A tryptophan on a β-strand is the landmark of this site on Peptidase E from Bacteroidota, with a tyrosine, isoleucines and a number of acidic side chains around it. The binder is a 121-residue nanobody, numbered sequentially rather than by an antibody scheme. All structures and effects here are computed, and none has been measured.

Target: MKKSFLLGFILLLVFQANAHKFYTSITDINYNSNSNSLEIIMKFFIDDFELAIKEKYNQPISLSLDESDSLVEAYLDSGFKIFSKKKEYKSTYIGKEADKDYLWVYIEILNFKPKEENYIENKLLTEVFEDQTHQINFDFNSSMKTFTLSKGSPKAYLDIN

Starting nanobody: QVQLVESGGGSVQAGGSLRLSCAASGVSVFVLRMGWFRQAPGKQREFVAAIRWPDGSTYYADSVKGRFTITRDNAKNTMYLQMDSLKPEDTAVYYCNARRITKNGGLKDYWGQGTQVTVSS

Folding the sequences together gives this model.
Amino acid sequence: MKKSFLLGFILLLVFQANAHKFYTSITDINYNSNSNSLEIIMKFFIDDFELAIKEKYNQPISLSLDESDSLVEAYLDSGFKIFSKKKEYKSTYIGKEADKDYLWVYIEILNFKPKEENYIENKLLTEVFEDQTHQINFDFNSSMKTFTLSKGSPKAYLDIN
Amino acid sequence: QVQLVESGGGSVQAGGSLRLSCAASGVSVFVLRMGWFRQAPGKQREFVAAIRWPDGSTYYADSVKGRFTITRDNAKNTMYLQMDSLKPEDTAVYYCNARRITKNGGLKDYWGQGTQVTVSS
């Protein structure tokens, strides 16, 4: 009786210890045909993003206290990129918002060329979390396409044809 | 540029209901929140309710919690405020608001013209 109860308790502890947080971000990309731009919203767990900045720049920050847009922008530039062929588009960092457990990031890309060969690369957080994934939702003229990027597969073509 | 037009105001007896609408144009993914504020005669404008636009989370002032419900219709770019169990102290001009994030983390607010709500005892 006590041995069976202890075994059940140990299984619960193992079960709880193996309950990993899902390491995923969500990125919504909307093409605005009137301005020929990409409007981009990214959603991260706030503590994961803070850890990545601390590890990369050796500077702890609190994104819940609305600190340091410059470090967030630098980190985004280091790991999130969109290309036309071999040429990287210029990303404009709009801003960020901490809400509950999430960091929301707002980026714009101007002068998007939809008929060229475009691709996205997202390596954010993969240097800290081996299992990190990025779900990309690309909305081009009401045609939604979804990609999943990971450390081993960090690139996807933005096929609009 | 965000433009906001309220409708649905009017007069009602205490205990009654009204539904306000806010038709929005120029809304983009960079609008963080839309909401309702109100201003009674001789008082400061006060927060009533809001929707965080990216995820639909809702927020209410304590004075209206449980009586008012904020919703949205994304297809129509329209926000609604269902006001139930109305009290004379709910009498005010109700304003629709949208808050947009701008470059470098700046914030810009847009306001409608307002709609009158009058609750008779």

Each variant is compared with its parent, the best design up to that point.

The Phe30His variant is predicted to underperform the parent. In CDR1, Phe30 rests against the target's Glu39, Ile94, Tyr106 and Glu108. Histidine gives no reliable pose, so I can only infer that a smaller, more polar ring suits this partly hydrophobic patch less well. Phe30 stays.

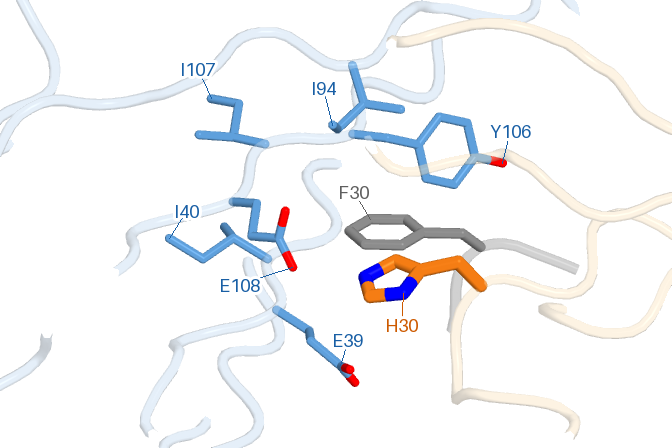
Phe30His laid onto the parent's pose near target Glu39, Ile94, Tyr106 and Glu108, with the old side chain gray, the new one orange and target residues blue. Only one of the repeated predictions is pictured each time, with dashes for its possible hydrogen bonds; the text follows the consensus of the predictions, so the two can differ.

For Arg33Ile with Thr102Ala, the computed consequence for complex formation is a loss. Arg33 in CDR1 forms a salt bridge with target Glu97, which isoleucine cannot do, while Thr102 in CDR3 only grazes target Ile94. The lost charge is a suspect, but the pose is uncertain and the mutations are not separated. Neither is kept.

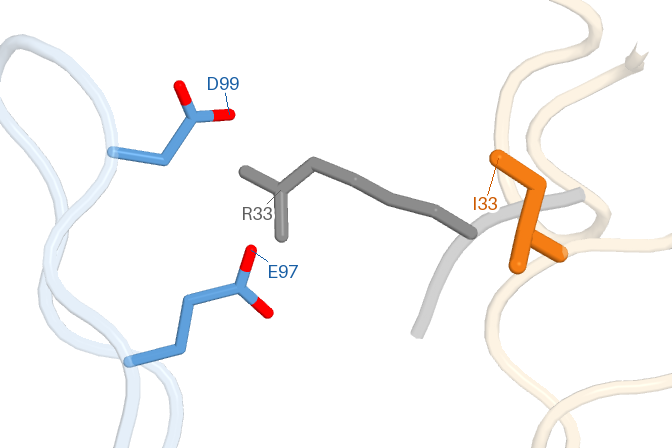
Arg33Ile beside target Glu97 and Asp99.

With Val29Arg and Gly105Arg in place, the binder is expected to bind about as well as before. In CDR1, Val29 lies against target Glu39 and Ile41. Arginine keeps both, hydrogen-bonds to target Asn30 and pairs with target Asp139. In CDR3, Arg105 retains glycine's backbone hydrogen bond to target Ile94 and adds a salt bridge to target Asp69, but the binder's Asn104 loses its own backbone bond to Ile94. The parent is unchanged.

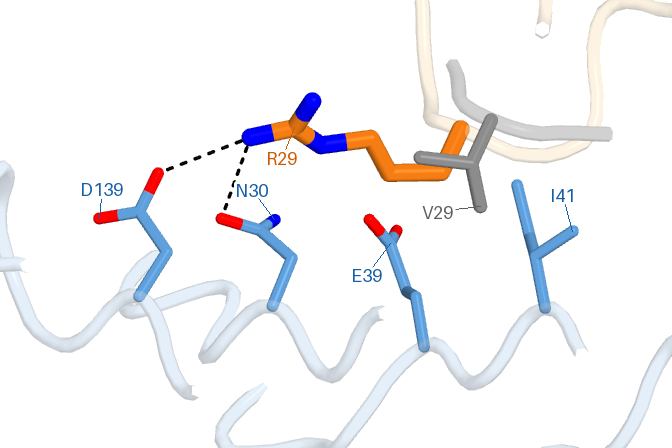
Val29Arg among target Asn30, Glu39, Ile41 and Asp139.

With Val29Arg alone, predicted binding goes up. The arginine lies along target Asn30, Glu39 and Ile41, makes a backbone hydrogen bond to Glu39 and again reaches Asp139. Its long stem seems to replace valine's packing while its tip finds an acid, although the binder's Arg33 lets go of target Glu97. This becomes the parent, and it suggests that Arg105 cancelled the benefit in the pair.

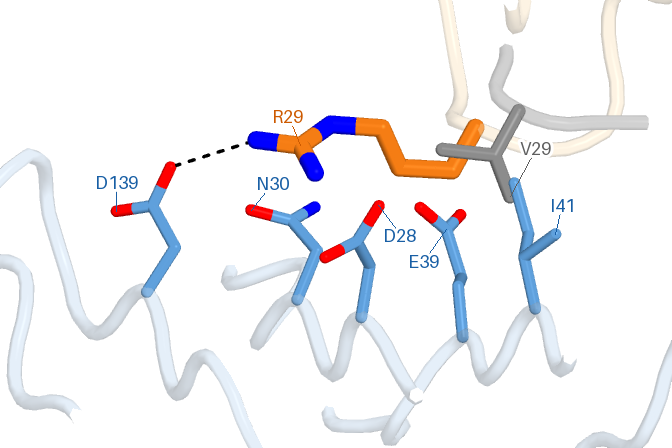
Val29Arg with target Asp28, Asn30, Glu39, Ile41 and Asp139.

Pro54Val outperforms the parent in the prediction. Proline in CDR2 touches only target Trp104, whereas valine also reaches target Ile41. Elsewhere, the binder's Arg33 regains target Glu97, and its Arg52 and Tyr59 hydrogen-bond to target Tyr106 and Asp99 respectively, though Phe30 loses some packing. Both the hydrophobic fit and a resettled loop may contribute. Val54 is carried forward.

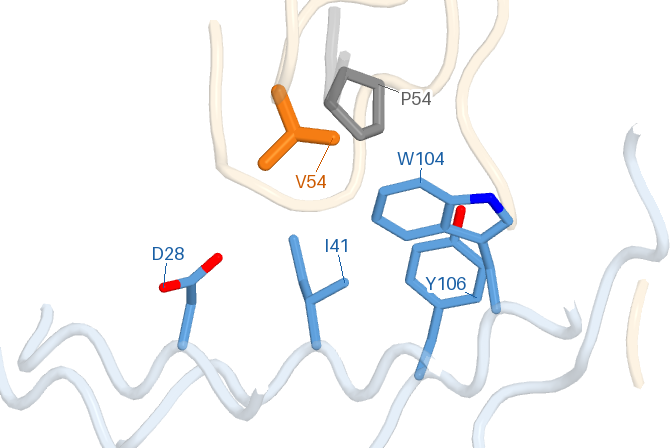
Pro54Val near target Ile41, Trp104 and Tyr106.

Arg33Phe with Val54Lys comes out as a predicted loss. Phe33 gives up the salt bridge to target Glu97 and finds no stable partner. Lys54 still touches target Trp104 but not Ile41, and the hydrogen bonds from the binder's Arg52 and Tyr59 disappear. Removing a charge beside an acid or adding one on a hydrophobic patch could each be responsible. Both are dropped.

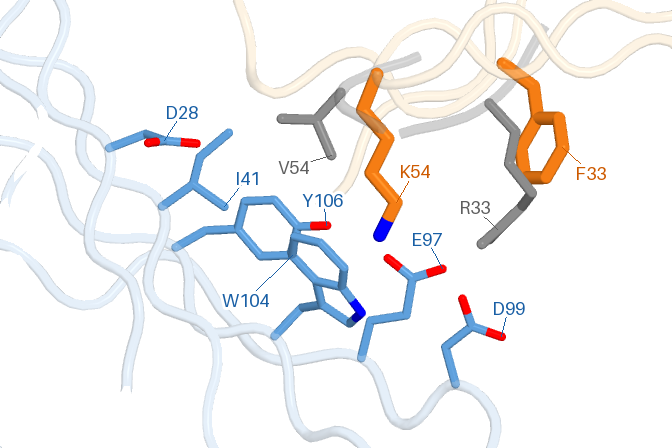
Val54Lys and Arg33Phe with target Ile41, Glu97, Asp99 and Trp104.

Given Gly56Ser and Gly105Thr, the modelled binder holds the target better. Position 56 in CDR2 has no lasting target contact before or after. Thr105 keeps the backbone bond to target Ile94 and adds hydrogen bonds to target Asp69 and the backbone of target Lys96, as a small hydroxyl-bearing side chain can. The binder's Asp55 comes off target Trp104. The new contacts point to threonine, but serine's share is unknown, and both enter the parent.

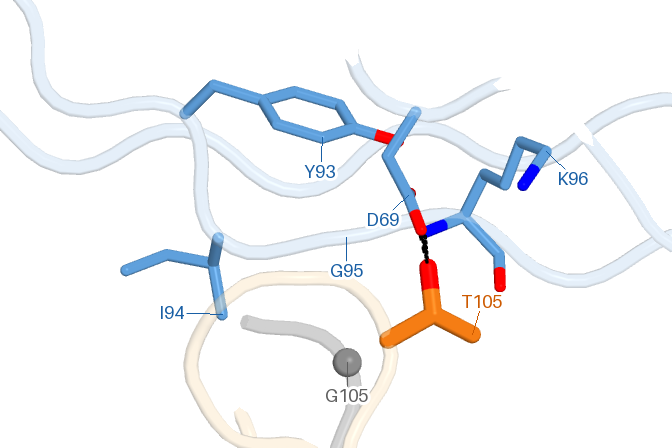
Gly105Thr beside target Asp69, Ile94 and Lys96.

What happens with Thr105Ala is that predicted binding falls sharply. The backbone bond to target Ile94 survives, but alanine has no hydroxyl, and the bonds to target Asp69 and Lys96 go. Threonine's side chain appears to contribute something that a methyl group cannot, so it stays.

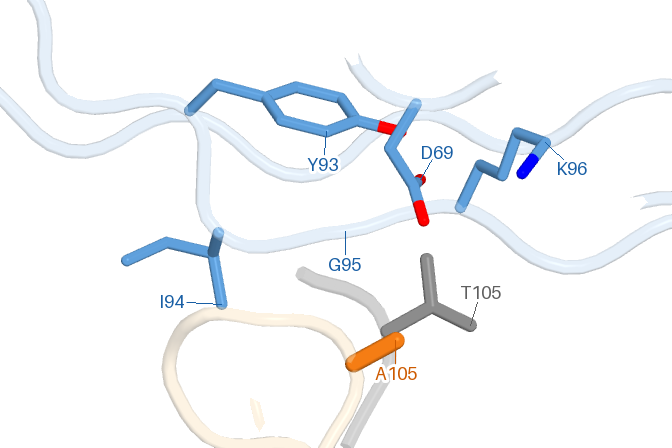
Thr105Ala beside target Asp69, Ile94 and Lys96.

The Arg29Ile and Ile101Val variant is predicted to fall far short of the parent. Isoleucine cannot reproduce Arg29's polar bonds to target Asn30 and Asp139. Valine shortens Ile101, which spans target Ile94, Gly95, Lys96 and Tyr106 from CDR3. No trustworthy pose emerges, this pair cannot apportion the blame, and it is discarded.

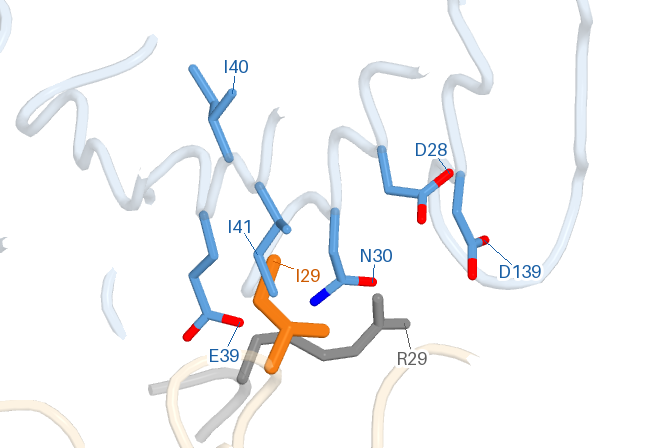
Arg29Ile among target Asn30, Glu39, Ile41 and Asp139.

Ile101Leu makes essentially no difference to the computed complex's strength. Leucine holds target Gly95 and Tyr106 but leaves Ile94 and Lys96, while the binder's Arg29 picks up target Ile41 and its Leu32 picks up target Glu97. A differently branched side chain of equal size seems acceptable. The parent keeps isoleucine.

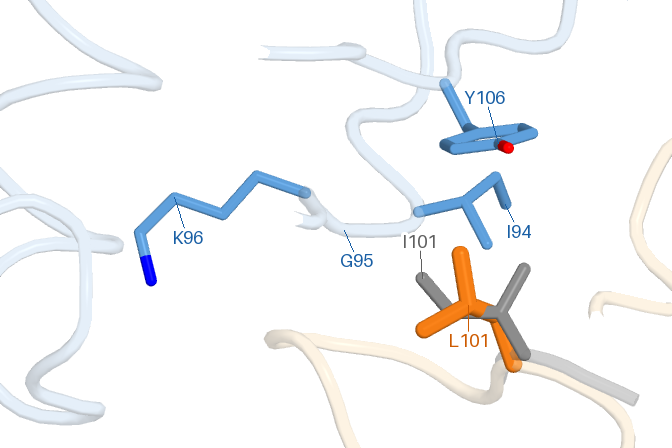
Ile101Leu with target Ile94, Gly95, Lys96 and Tyr106.

With Thr102Glu and Thr105Ile in place, the binder is modelled as binding much the same. Glu102 skims target Ile94 just as threonine does. Ile105 loses all of threonine's hydrogen bonds and has no steady partner, and the only gain is the binder's Lys103 settling against target Ile94. The contacts do not explain the tie. Isoleucine shares threonine's β-branching, so shape may matter alongside the hydroxyl, or Glu102 may compensate. Neither is adopted.

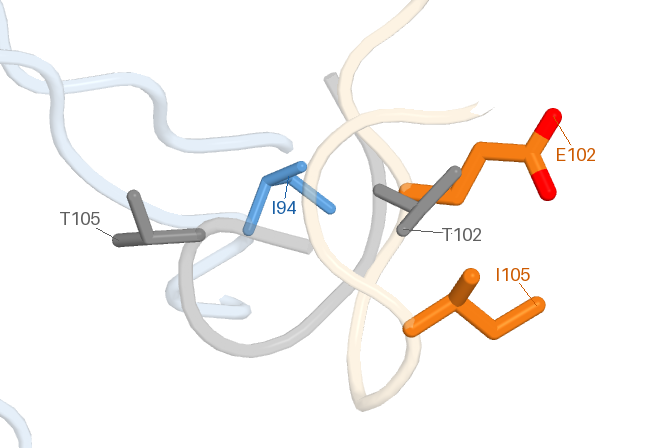
Thr105Ile and Thr102Glu near target Ile94, with the parent laid onto the new pose.

Under Lys103Tyr, predicted binding stays put. This CDR3 lysine only brushes target Thr92, Tyr93 and Ile94, and tyrosine brushes the latter two. The binder's Arg29 gains target Ile41, but the swap itself appears to trade one loosely engaged side chain for another. Lysine remains.

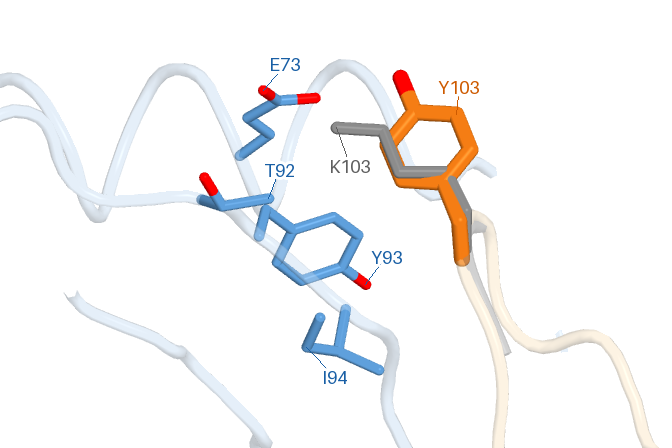
Lys103Tyr near target Glu73, Thr92, Tyr93 and Ile94.

Ile101Val on its own underperforms the parent by a wide predicted margin. Valine keeps target Ile94, Gly95 and Tyr106 and loses Lys96, while the binder's Leu32 gains target Glu97. Leucine also lost Lys96 without penalty, so that contact is not the explanation. More likely valine, one carbon smaller, underfills the space. It is not kept, and it could account for much of the drop in the Arg29Ile pair.

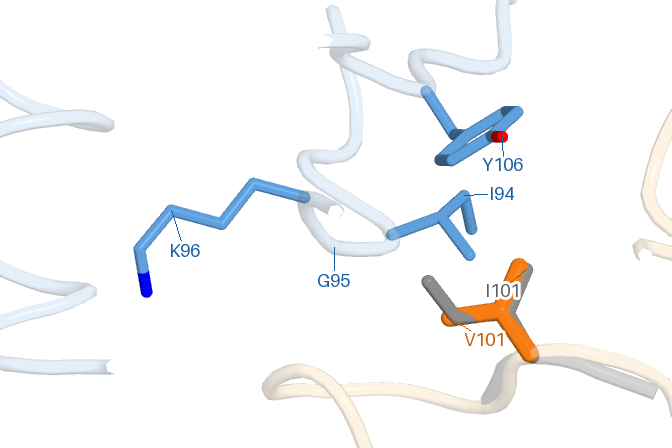
Ile101Val with target Ile94, Gly95, Lys96 and Tyr106.

For Lys103Arg, the expected consequence is a gain. Where lysine hardly engages, arginine forms a salt bridge with target Glu73, lies against target Thr92 and Tyr93, and hydrogen-bonds to the Tyr93 backbone. The binder's Arg29 also gains target Ile41. The charge is unchanged, so arginine's reach and broad hydrogen-bonding head are the likely advantage. Arg103 joins the parent.

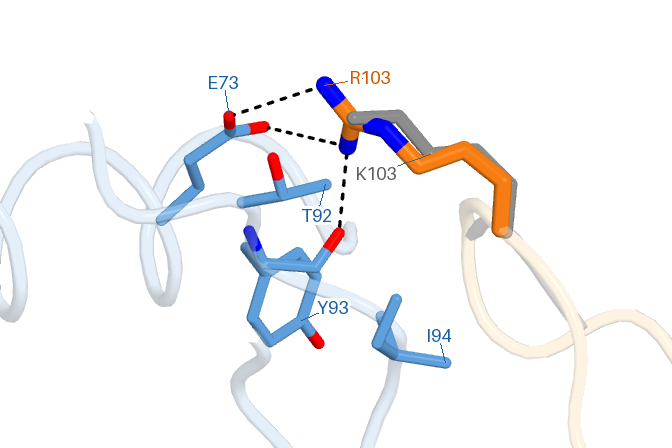
Lys103Arg near target Glu73, Thr92, Tyr93 and Ile94.

With Thr105Arg in place, the binder is predicted to bind far worse. Arginine makes salt bridges to target Asp66 and Asp69 but gives up the bonds to the target backbone at Ile94 and Lys96. The binder's Arg103 also loses target Glu73 and Thr92, and its Ile101 loses target Lys96. As with Gly105Arg, the new charge pairing seems to come at the expense of how CDR3 sits on the strand. Threonine stays.

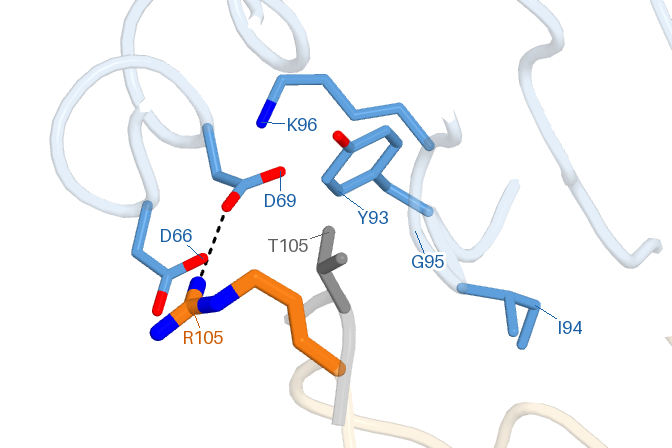
Thr105Arg with target Asp66, Asp69, Ile94 and Lys96.

With Arg52Gln, computed binding goes down steeply. In the parent, this CDR2 arginine pairs with target Glu97 and leans on target Asp99 and Trp104. Glutamine is shorter and neutral, and yields no dependable pose. I infer that this acidic corner needs the charge, the length or both, and Arg52 is retained.

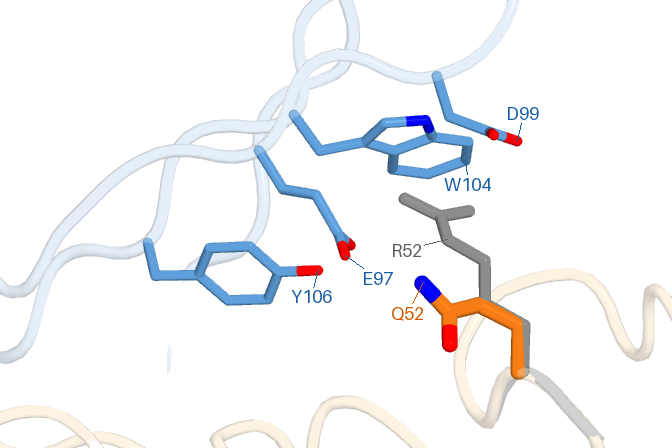
Arg52Gln laid onto the parent's pose near target Glu97, Asp99 and Trp104.

The Leu32Ile and Ile101Leu variant is predicted to outperform the parent. In CDR1, Ile32 keeps leucine's contact with target Tyr106 and adds target Glu97, while Leu101 again narrows its contacts to target Gly95 and Tyr106. The binder's Asn104 gains target Asp69, and its Arg52 loses the bridge to Glu97. Ile101Leu was neutral on an earlier parent and Leu32Ile is untested alone, so the benefit may lie in how the two fit together around Tyr106. Both are carried forward.

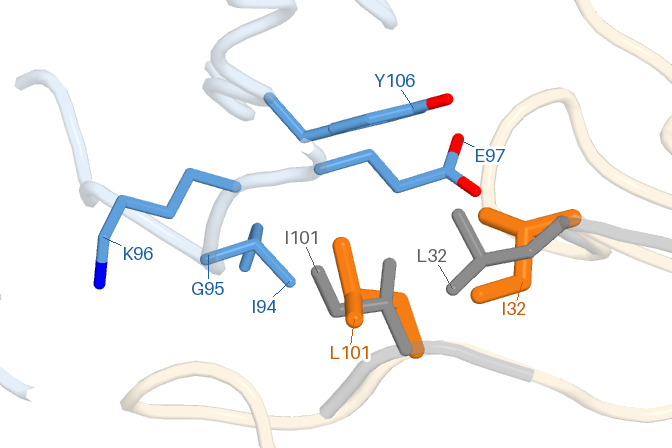
Ile101Leu and Leu32Ile with target Gly95, Glu97 and Tyr106.

Arg103Phe with Thr105Glu amounts to a large predicted loss. Phenylalanine cannot make Arg103's salt bridge to target Glu73, and glutamate would put a negative charge where Thr105 hydrogen-bonds to target Asp69. Either could be costly, but these are guesses from chemistry, since the complex cannot be placed with confidence. The parent stands.

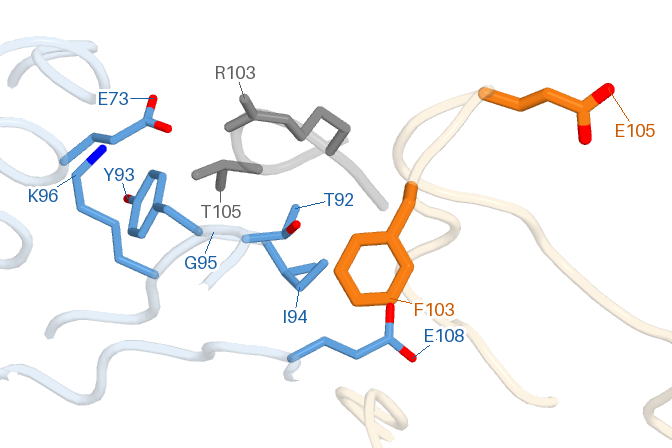
Arg103Phe and Thr105Glu laid onto the parent's pose near target Glu73, Tyr93, Ile94 and Lys96.

The best design overall carries Val29Arg, Leu32Ile, Pro54Val, Gly56Ser, Ile101Leu, Lys103Arg and Gly105Thr. It is predicted to bind far better than the start, with a confidently modelled interface.

Final nanobody: QVQLVESGGGSVQAGGSLRLSCAASGVSRFVIRMGWFRQAPGKQREFVAAIRWVDSSTYYADSVKGRFTITRDNAKNTMYLQMDSLKPEDTAVYYCNARRLTRNTGLKDYWGQGTQVTVSS

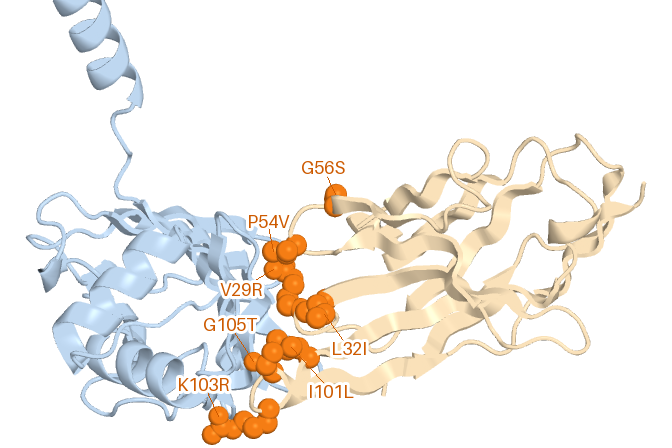
The whole final complex, with the target pale blue, the binder pale orange and side chains that differ from the start as orange spheres.

The predictions favor a hydrophobic center ringed by arginines. Around target Tyr106, that means Phe30 and full-sized aliphatic side chains at binder positions 32 and 101, best as Ile32 with Leu101, plus Val54 against target Trp104. At the rim, they favor Arg29 toward target Asp139, Arg52 toward target Glu97 and Asp99, and Arg103 toward target Glu73. Arg33 looks worth keeping too, though it was only changed in pairs. In CDR3, the favored arrangement has Asn104 and Thr105 bonding to the backbone of target Ile94, with the threonine also reaching target Asp69.

They argue against histidine at binder position 30, glutamine at 52, valine at 101, and alanine or arginine at 105. An extra salt bridge is not expected to help if it unseats the contacts around it.